# Side-chain chemistry at a nanobody interface with cellobiose PTS EIIA

A binder at this site had to cover a helical surface rich in methionine, whose flexible side chains offer little hydrogen bonding, while accommodating histidines and an acidic N-terminal stretch nearby. The target was the EIIA component of a cellobiose phosphotransferase system (PTS) from Lactobacillaceae, and the binder was a nanobody (VHH). All structures and binding effects were computed, not measured.

Target sequence: MVEDERMQVIMGLIMHGGNAKSQAFQAIQLAKVGDFDGAKAAIAQADQSIKAAHDTQTDMLTKEAQGEHAKVDLYMVHAQDHVMNGITFRDLAVEMIAIYQKITDK

Starting nanobody: QVQLQESGGGLVQPGGSLRLSCAASGFTFSDYIMSWVRQAPGEGREWVSSIFPDGDSTYYADSVKGRFTIARDNVKNTLYLLMDSLKSDDTAVYYCARYDFDAGEFSWGQGTQVTVSS

In silico complex, binder last:
């Protein structure tokens, strides 16, 4: 069923975005206590969550270019917001880790 | 104050079955999409299944489709997950979850441990 596949995409994107955010937050907490190797590993996990979301989006864009237009509704837009929030949070977490590194080096 | 209480987890052999329950209070249960989400040690949260307010619109992750059945009782404010043909990969803490699309937030319970081990 097309609706079954759409709900799986929607919930998958929400989970991938949420996982990225949670993993990036963990990275900040590890950097706060001086575990910069752990912080780097947590960012790598967040990047894998973002990649999973991106792969889903790339598949959808490929189908769009082939003429298989996906239905866009508020659920899909909302799921995309979670992905973008996860990406933004991960980018800020990298900057926060750099701040903690600089503080620790002094 | 949303309250979700999961139960029914345990240790089970591969191929076995479990029935999870979630008692809900503090909100109008019958108005919300309800979900099961699981988390294995050291991994991110994985969406498992969702059920819409009508009780007939059900959705499953590919990893559980055909093996798990989600159901709800809007009179008893209870969410269920019937798990059949359990595999070691199903080992996780299972959370009953209400996703509020307007707030962009999950509300979840404390979880119930499911362990599939020979």
């Amino acid at each position: 069923m097309v609706e079954d596949e759409r709900m799986q995409v929607i919930m998958g994107l929400i989970m991938h975005g949420g996982n990225a955010k949670s993993q990036a937050f963990q990275a900040i907490q590890l950097a706060k206590v001086g575990d910069f190797d752990g912080a780097k590993a947590a960012i790598a996990q967040a990047d894998q969550s973002i990649k999973a979301a991106h792969d889903t989006q790339t598949d959808m864009l490929t189908k769009e270019a082939q003429g298989e237009h996906a239905k866009v509704d508020l659920y899909m837009v909302h799921a995309q917001d979670h992905v973008m929030n996860g990406i933004t949070f991960r980018d800020l977490a990298v900057e926060m880790i750099a701040i903690y590194q600089k503080i620790t080096d002094k | 104050q949303v309250q979700l209480q999961e139960s029914g987890g345990g240790l089970v052999q591969p191929g076995g079955s479990l029935r999870l329950s979630c008692a809900a209070s503090g909100f109008t249960f019958s108005d919300y999409i309800m979900s099961w989400v699981r988390q294995a040690p050291g991994e991110g949260r994985e969406w498992v299944s969702s059920i819409f307010p009508d009780g007939d619109s059900t959705y499953y992750a590919d990893s559980v489709k055909g093996r798990f059945t989600i159901a709800r009782d809007n009179v008893k404010n209870t969410l269920y997950l019937l798990m059949d043909s359990l595999k070691s990969d199903d080992t996780a803490v299972y959370y009953c979850a209400r996703y509020d699309f307007d707030a962009g937030e999950f509300s979840w319970g404390q979880g119930t441990q499911v362990t599939v081990s020979s």

Residues were numbered sequentially along each chain, not by an antibody scheme. Every swap was made in the binder, and each design was compared with its parent, the best design up to that point.

## 1. T58R

Here T58R kept predicted binding steady. The binder's Thr58, in CDR2, only grazed target Asp4, and arginine made no lasting contact, so the added charge apparently found no partner. The starting design remained the parent.

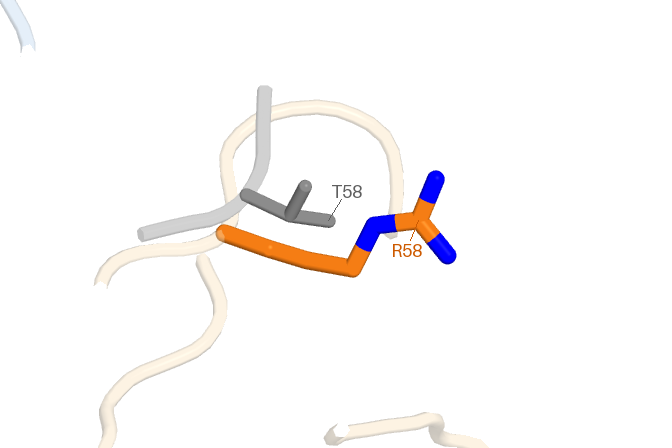
T58R is shown with the old side chain gray and the new one orange; target residues, blue in other close-ups, were too distant to draw. The close-ups each come from a single predicted structure, whose polar contacts are dashed; the text follows the consensus of the predictions, so the two can differ.

## 2. Y59F, Y99K and F106T

What Y59F, Y99K and F106T together did to predicted binding was reduce it. In the parent, Tyr59 of CDR2 lay against target Glu3, Asp4 and Met7. In CDR3, Tyr99 touched target Ile14 and hydrogen-bonded to His78 and His82, while the binder's Phe106 covered target Ile14 and Met15. The variant could not be placed reliably and was dropped. Lost aromatic surface was a plausible cause, but no single swap could be blamed.

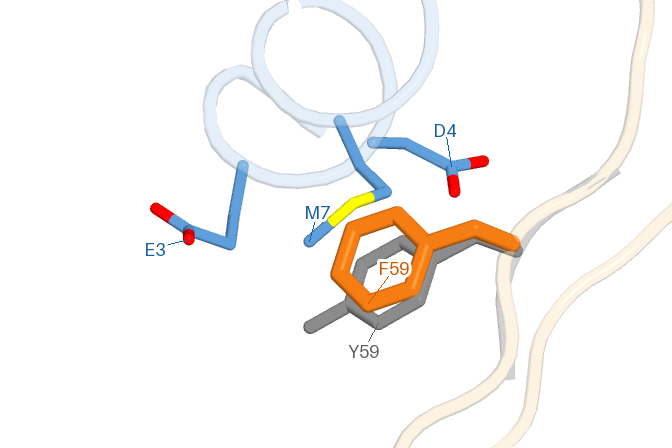
Y59F is overlaid on the parent's pose beside target Glu3, Asp4 and Met7.

## 3. Y59K

The prediction for Y59K was a neutral change. Lysine retained the tyrosine's contacts with target Glu3, Asp4 and Met7 and added a salt bridge to Asp4. That ion pair may only have offset the loss of the ring and the cost of desolvating charges. Tyrosine was kept.

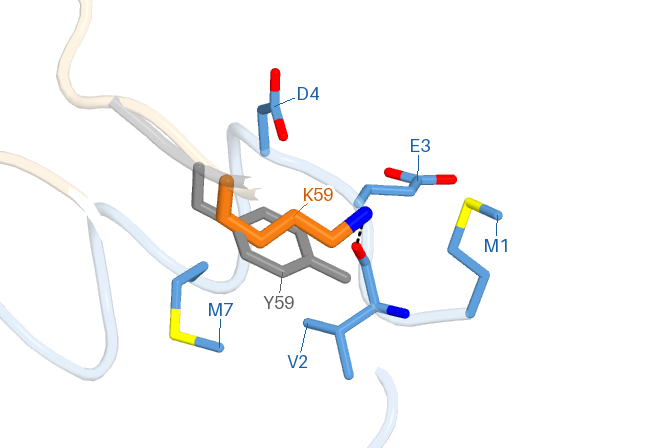
Y59K is shown with target Met1 through Asp4 and Met7.

## 4. F52L

Here F52L left modelled binding about the same. The binder's Phe52, in CDR2, had rested on target Met7, whereas leucine held no stable contact. The binder's framework Trp47 gained contact with target Met7 while losing Met15, perhaps compensating. The swap was set aside.

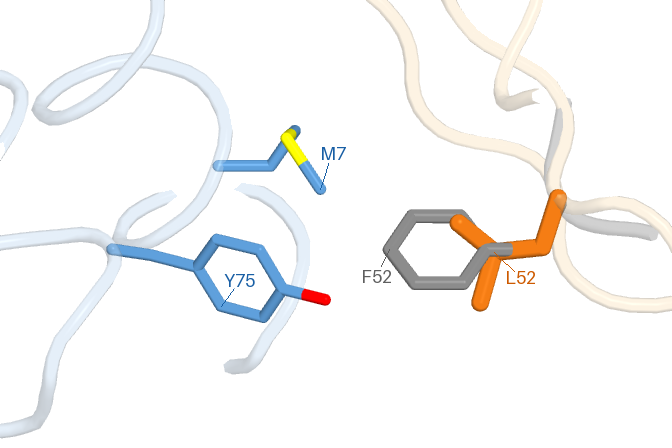
F52L is shown near target Met7 and Tyr75.

## 5. F101S

Relative to the parent, F101S greatly improved predicted binding. The binder's Phe101, in CDR3, had pressed against target Ile14, Tyr75 and His78. Serine gave up that packing but preserved the main-chain hydrogen bond to His78.

Elsewhere, the binder's Tyr59 gained packing and a hydrogen bond to the backbone of target Val2. Binder Trp47 traded target Met15 for Met7, and binder Tyr99 released target His82. Removing the bulky ring may have let the nanobody settle more favorably. This design became the parent.

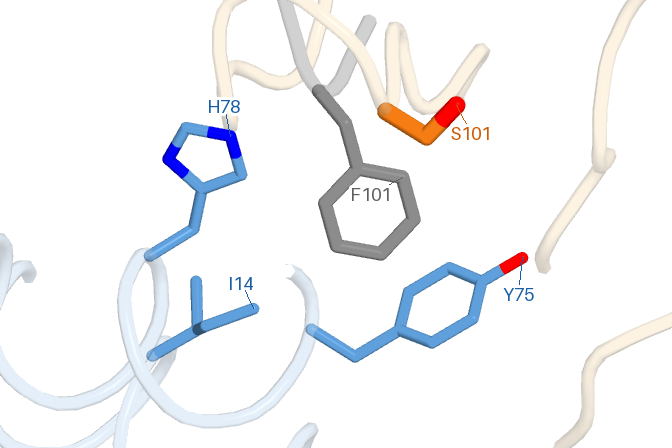
F101S is shown with target Ile14, Tyr75 and His78.

## 6. F106Y

F106Y amounted to a large predicted setback. The parent's Phe106 sat on target Met11, Ile14 and Met15, and the tyrosine variant had no dependable pose. A hydroxyl on this nonpolar patch would probably shed water without finding a good hydrogen-bond partner. Phenylalanine was retained.

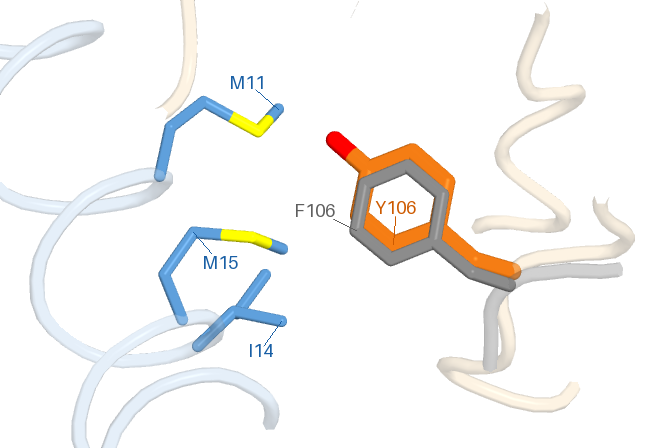
F106Y is shown with target Met11, Ile14 and Met15.

## 7. G104A

Here G104A sharply lowered predicted binding. The main chain of this CDR3 residue still hydrogen-bonded to target His82, but binder Tyr59 lost target Val2 and binder Tyr99 lost target Tyr75. Glycine permits backbone angles that other residues disfavor, so even a methyl group may have distorted the loop. The parent stood.

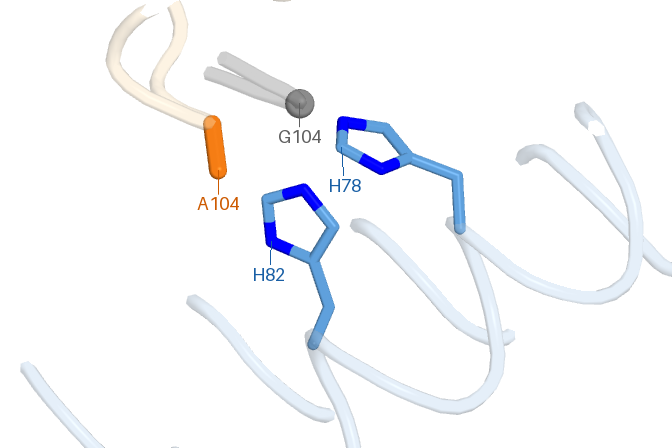
G104A is shown with target His78 and His82, with the parent overlaid on the new pose.

## 8. Y59I

What Y59I did to computed binding was weaken it. Isoleucine still touched target Asp4 and Met7, but lost the packing and backbone hydrogen bond at Val2. The short, branched side chain lacked tyrosine's reach and hydroxyl, which likely mattered once the Val2 contact had formed. The swap was discarded.

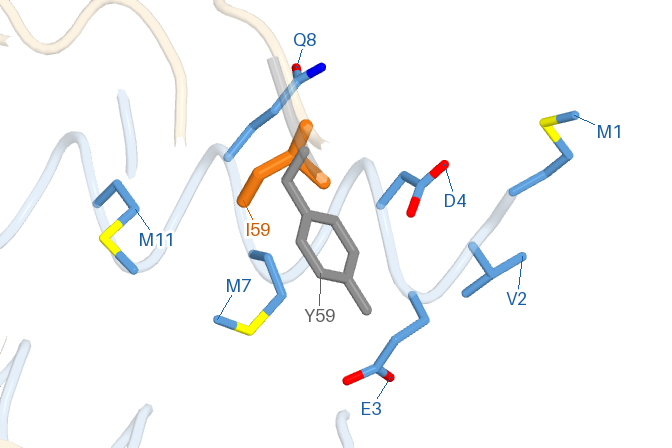
Y59I is shown among target residues including Val2, Asp4 and Met7.

## 9. A103S

The prediction for A103S was an improvement. Both alanine and serine at this CDR3 position merely brushed target His78, and the binder's framework Asp62 lost a main-chain hydrogen bond to target Gln8. The contacts did not explain the gain. The new parent carried F101S and A103S.

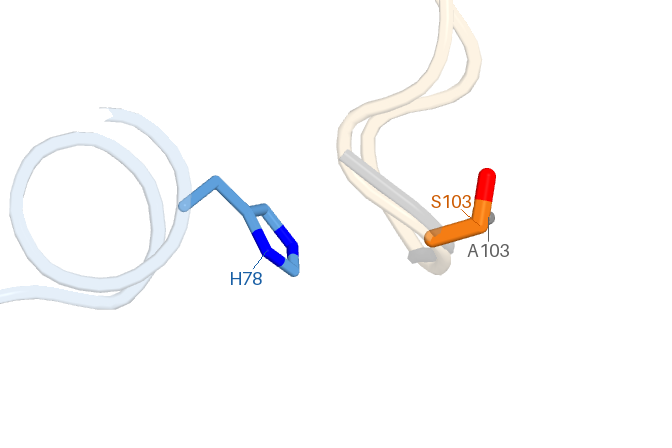
A103S is shown beside target His78.

## 10. T58R

Here T58R, made in the updated parent, held predicted binding level. Arginine, like threonine, only skimmed target Asp4. Proximity to an acidic residue again produced no salt bridge, and threonine stayed.

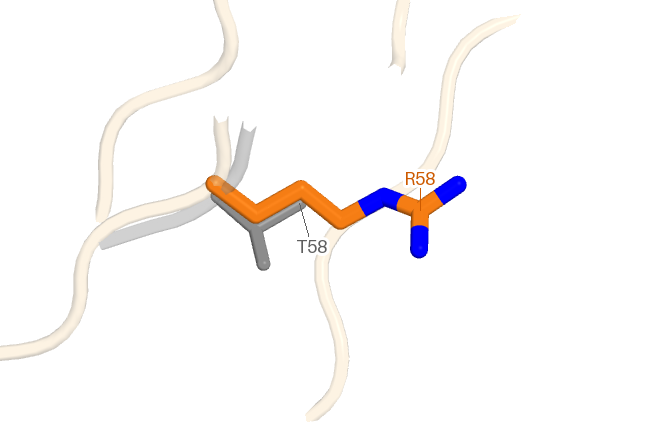
T58R is shown with no target residue near enough to draw.

## 11. I33L, D102P and S103A

Relative to the parent, I33L, D102P and S103A greatly reduced predicted binding. Local contacts persisted: binder residue 33, in CDR1, still met target Tyr75, and binder Pro102 kept the main-chain hydrogen bond to target His78, which Ala103 of the binder grazed. Further away, binder Tyr59 lost target Val2 and binder Tyr99 lost target Ile14.

Proline may have constrained CDR3, and S103A undid a favorable swap, but the three effects could not be separated. The design was dropped.

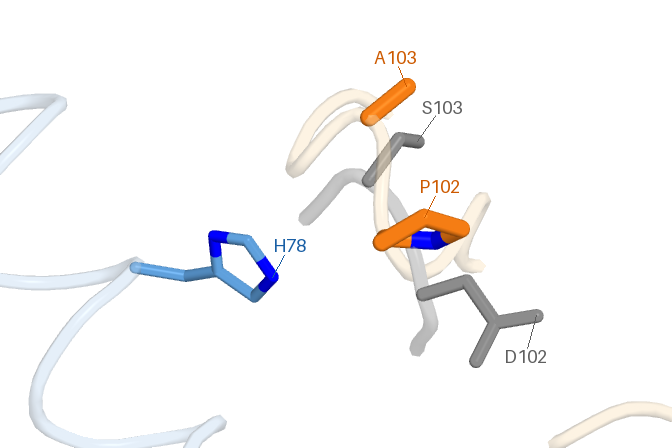
D102P and S103A are shown with target His78.

## 12. I33L, F52L and S101H

I33L, F52L and S101H amounted to a predicted improvement. The binder's Leu33 reached target Met11 as well as Tyr75. Binder Leu52 gave up phenylalanine's packing on target Met7 and Tyr75, remaining only at the edge of the latter. Binder His101 kept serine's main-chain bond to target His78 and added contacts with Leu74 and Tyr75.

Histidine offered a compact, polar ring that may have suited this partly polar surface, although the gain belonged to the combination. All three swaps joined A103S in the new parent.

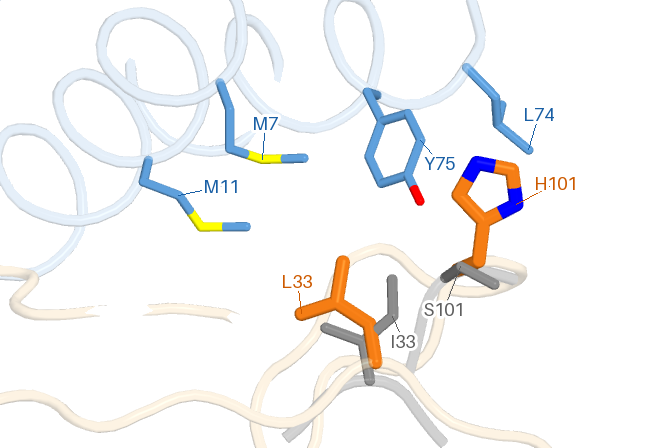
S101H and I33L are shown with target Met7, Met11, Leu74 and Tyr75.

## 13. L33V, Y59Q and Y99D

Here L33V, Y59Q and Y99D steeply lowered predicted binding. The parent's Leu33 had touched target Met11 and Tyr75, its Tyr59 had engaged target Val2, Asp4 and Met7, and its Tyr99 had rested on target Tyr75. No trustworthy pose emerged. Shortening the leucine and replacing both rings with polar groups probably removed too much packing, and the parent was kept.

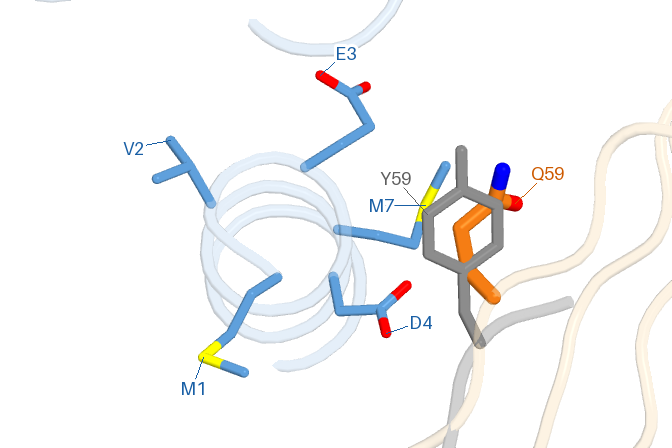
Y59Q is shown with target Met1 through Asp4 and Met7.

## 14. G104Q

What G104Q did to modelled binding was reduce it severely. The main chain of binder Gly104 had hydrogen-bonded to target His78 and His82. Glutamine lay against His78 but kept only the His82 bond. As with alanine, binder Tyr59 and Tyr99 lost target Val2 and Tyr75, respectively, suggesting that a side chain here disturbed the wider fit. Glycine stayed.

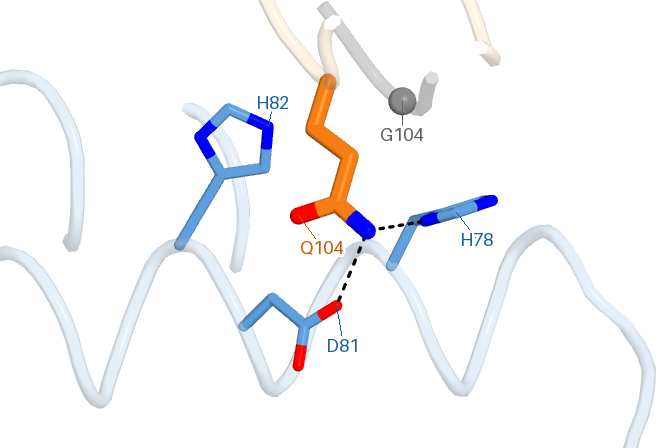
G104Q is shown with target His78, Asp81 and His82.

## 15. S57R

The prediction for S57R was a neutral change. The binder's Ser57, in CDR2, hardly reached target Met1. Arginine packed there, hydrogen-bonded to the backbone of target Val2 and formed a salt bridge with Asp4, while binder Leu33 lost target Met11. That loss, and the cost of ordering a flexible side chain, may have cancelled the gains. The swap was not adopted.

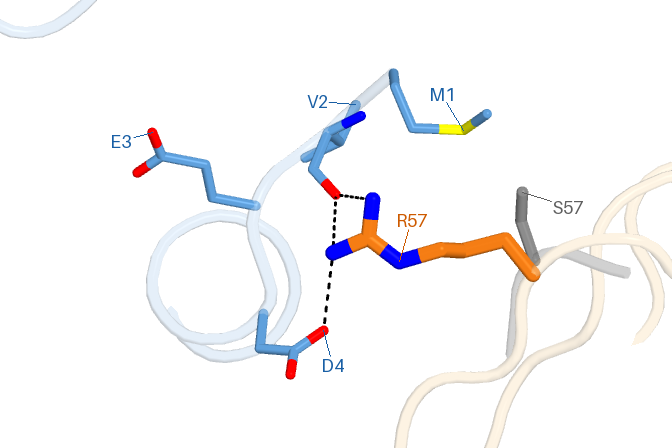
S57R is shown with target Met1 through Asp4.

## 16. L33I, H101D and E105G

Here L33I, H101D and E105G greatly lowered computed binding. The parent's Leu33 and His101 had together covered target Met11, Leu74 and Tyr75, whereas its Glu105 only skirted target His82. The variant's pose was uncertain. A carboxylate beside hydrophobic residues, or a loop loosened by glycine, could have contributed. None of the swaps was kept.

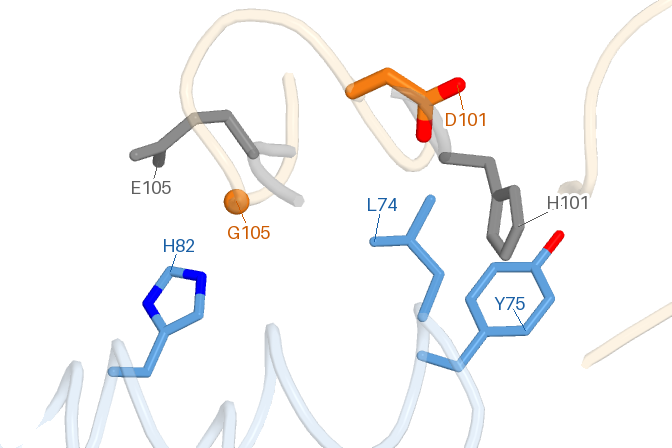
H101D and E105G are shown with target Leu74, Tyr75 and His82.

## 17. H101F

Relative to the parent, H101F strongly reduced predicted binding. Phenylalanine kept the contact with target Tyr75 and the main-chain bond to His78, but lost Leu74. Binder Tyr59 also lost its hydrogen bond to target Val2. Together with design 5, this suggested that a bulky, wholly nonpolar ring fitted poorly here. Histidine was retained.

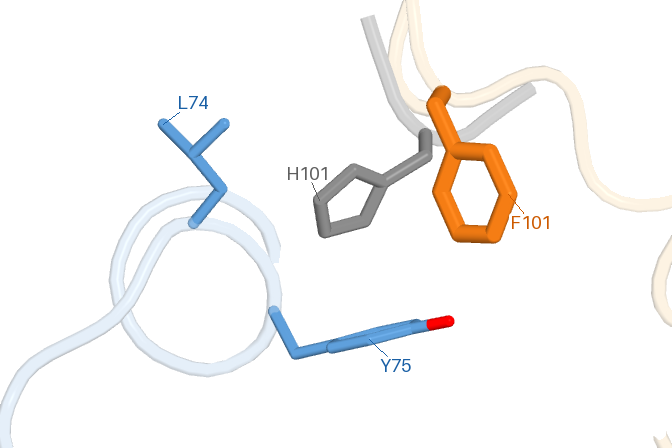
H101F is shown with target Leu74 and Tyr75.

## The final design and the target's preferences

Design 12 was the best overall, differing from the start by I33L, F52L, F101H and A103S. Its predicted binding was far better than that of the starting nanobody, although its interface was modelled with only moderate confidence.

Final sequence: QVQLQESGGGLVQPGGSLRLSCAASGFTFSDYLMSWVRQAPGEGREWVSSILPDGDSTYYADSVKGRFTIARDNVKNTLYLLMDSLKSDDTAVYYCARYDHDSGEFSWGQGTQVTVSS

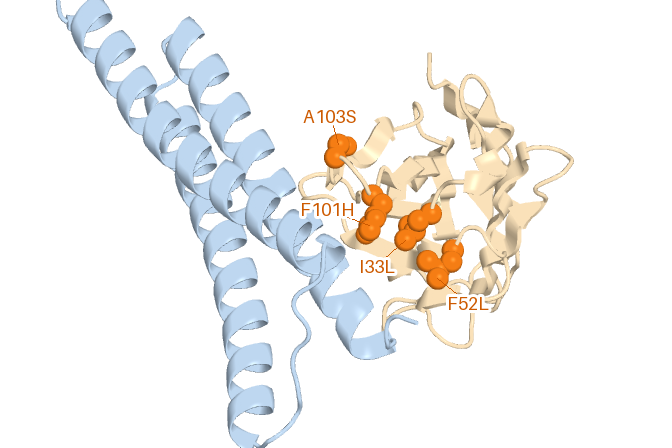
The final complex is shown with the target pale blue, the binder pale orange and the side chains changed from the start as orange spheres.

The predictions favored nonpolar cover for target Met7, Met11, Ile14 and Met15, supplied by the binder's Leu33 and Phe106 and its framework Val37, Trp47 and Trp108. Binder Arg45 and Asp62 added hydrogen bonds to target Asn19 and Gln8, respectively. Tyrosine suited binder position 59, whose hydrogen bond to target Val2 vanished in several weaker designs, although lysine was tolerated before that bond formed.

In CDR3, the predictions favored histidine or serine over phenylalanine at 101, serine over alanine at 103, and glycine at 104. The loop's main chain bonded to target His78 and His82, while its Tyr99 and His101 met target Tyr75.

They disfavored a hydroxyl on binder Phe106, isoleucine at 59 and both side chains tried at 104. Charged residues at 99, aspartate at 101 and proline at 102 were suspect, but appeared only in combinations. Extra positive charge at binder positions 57 to 59 brought no predicted benefit, even when a salt bridge formed.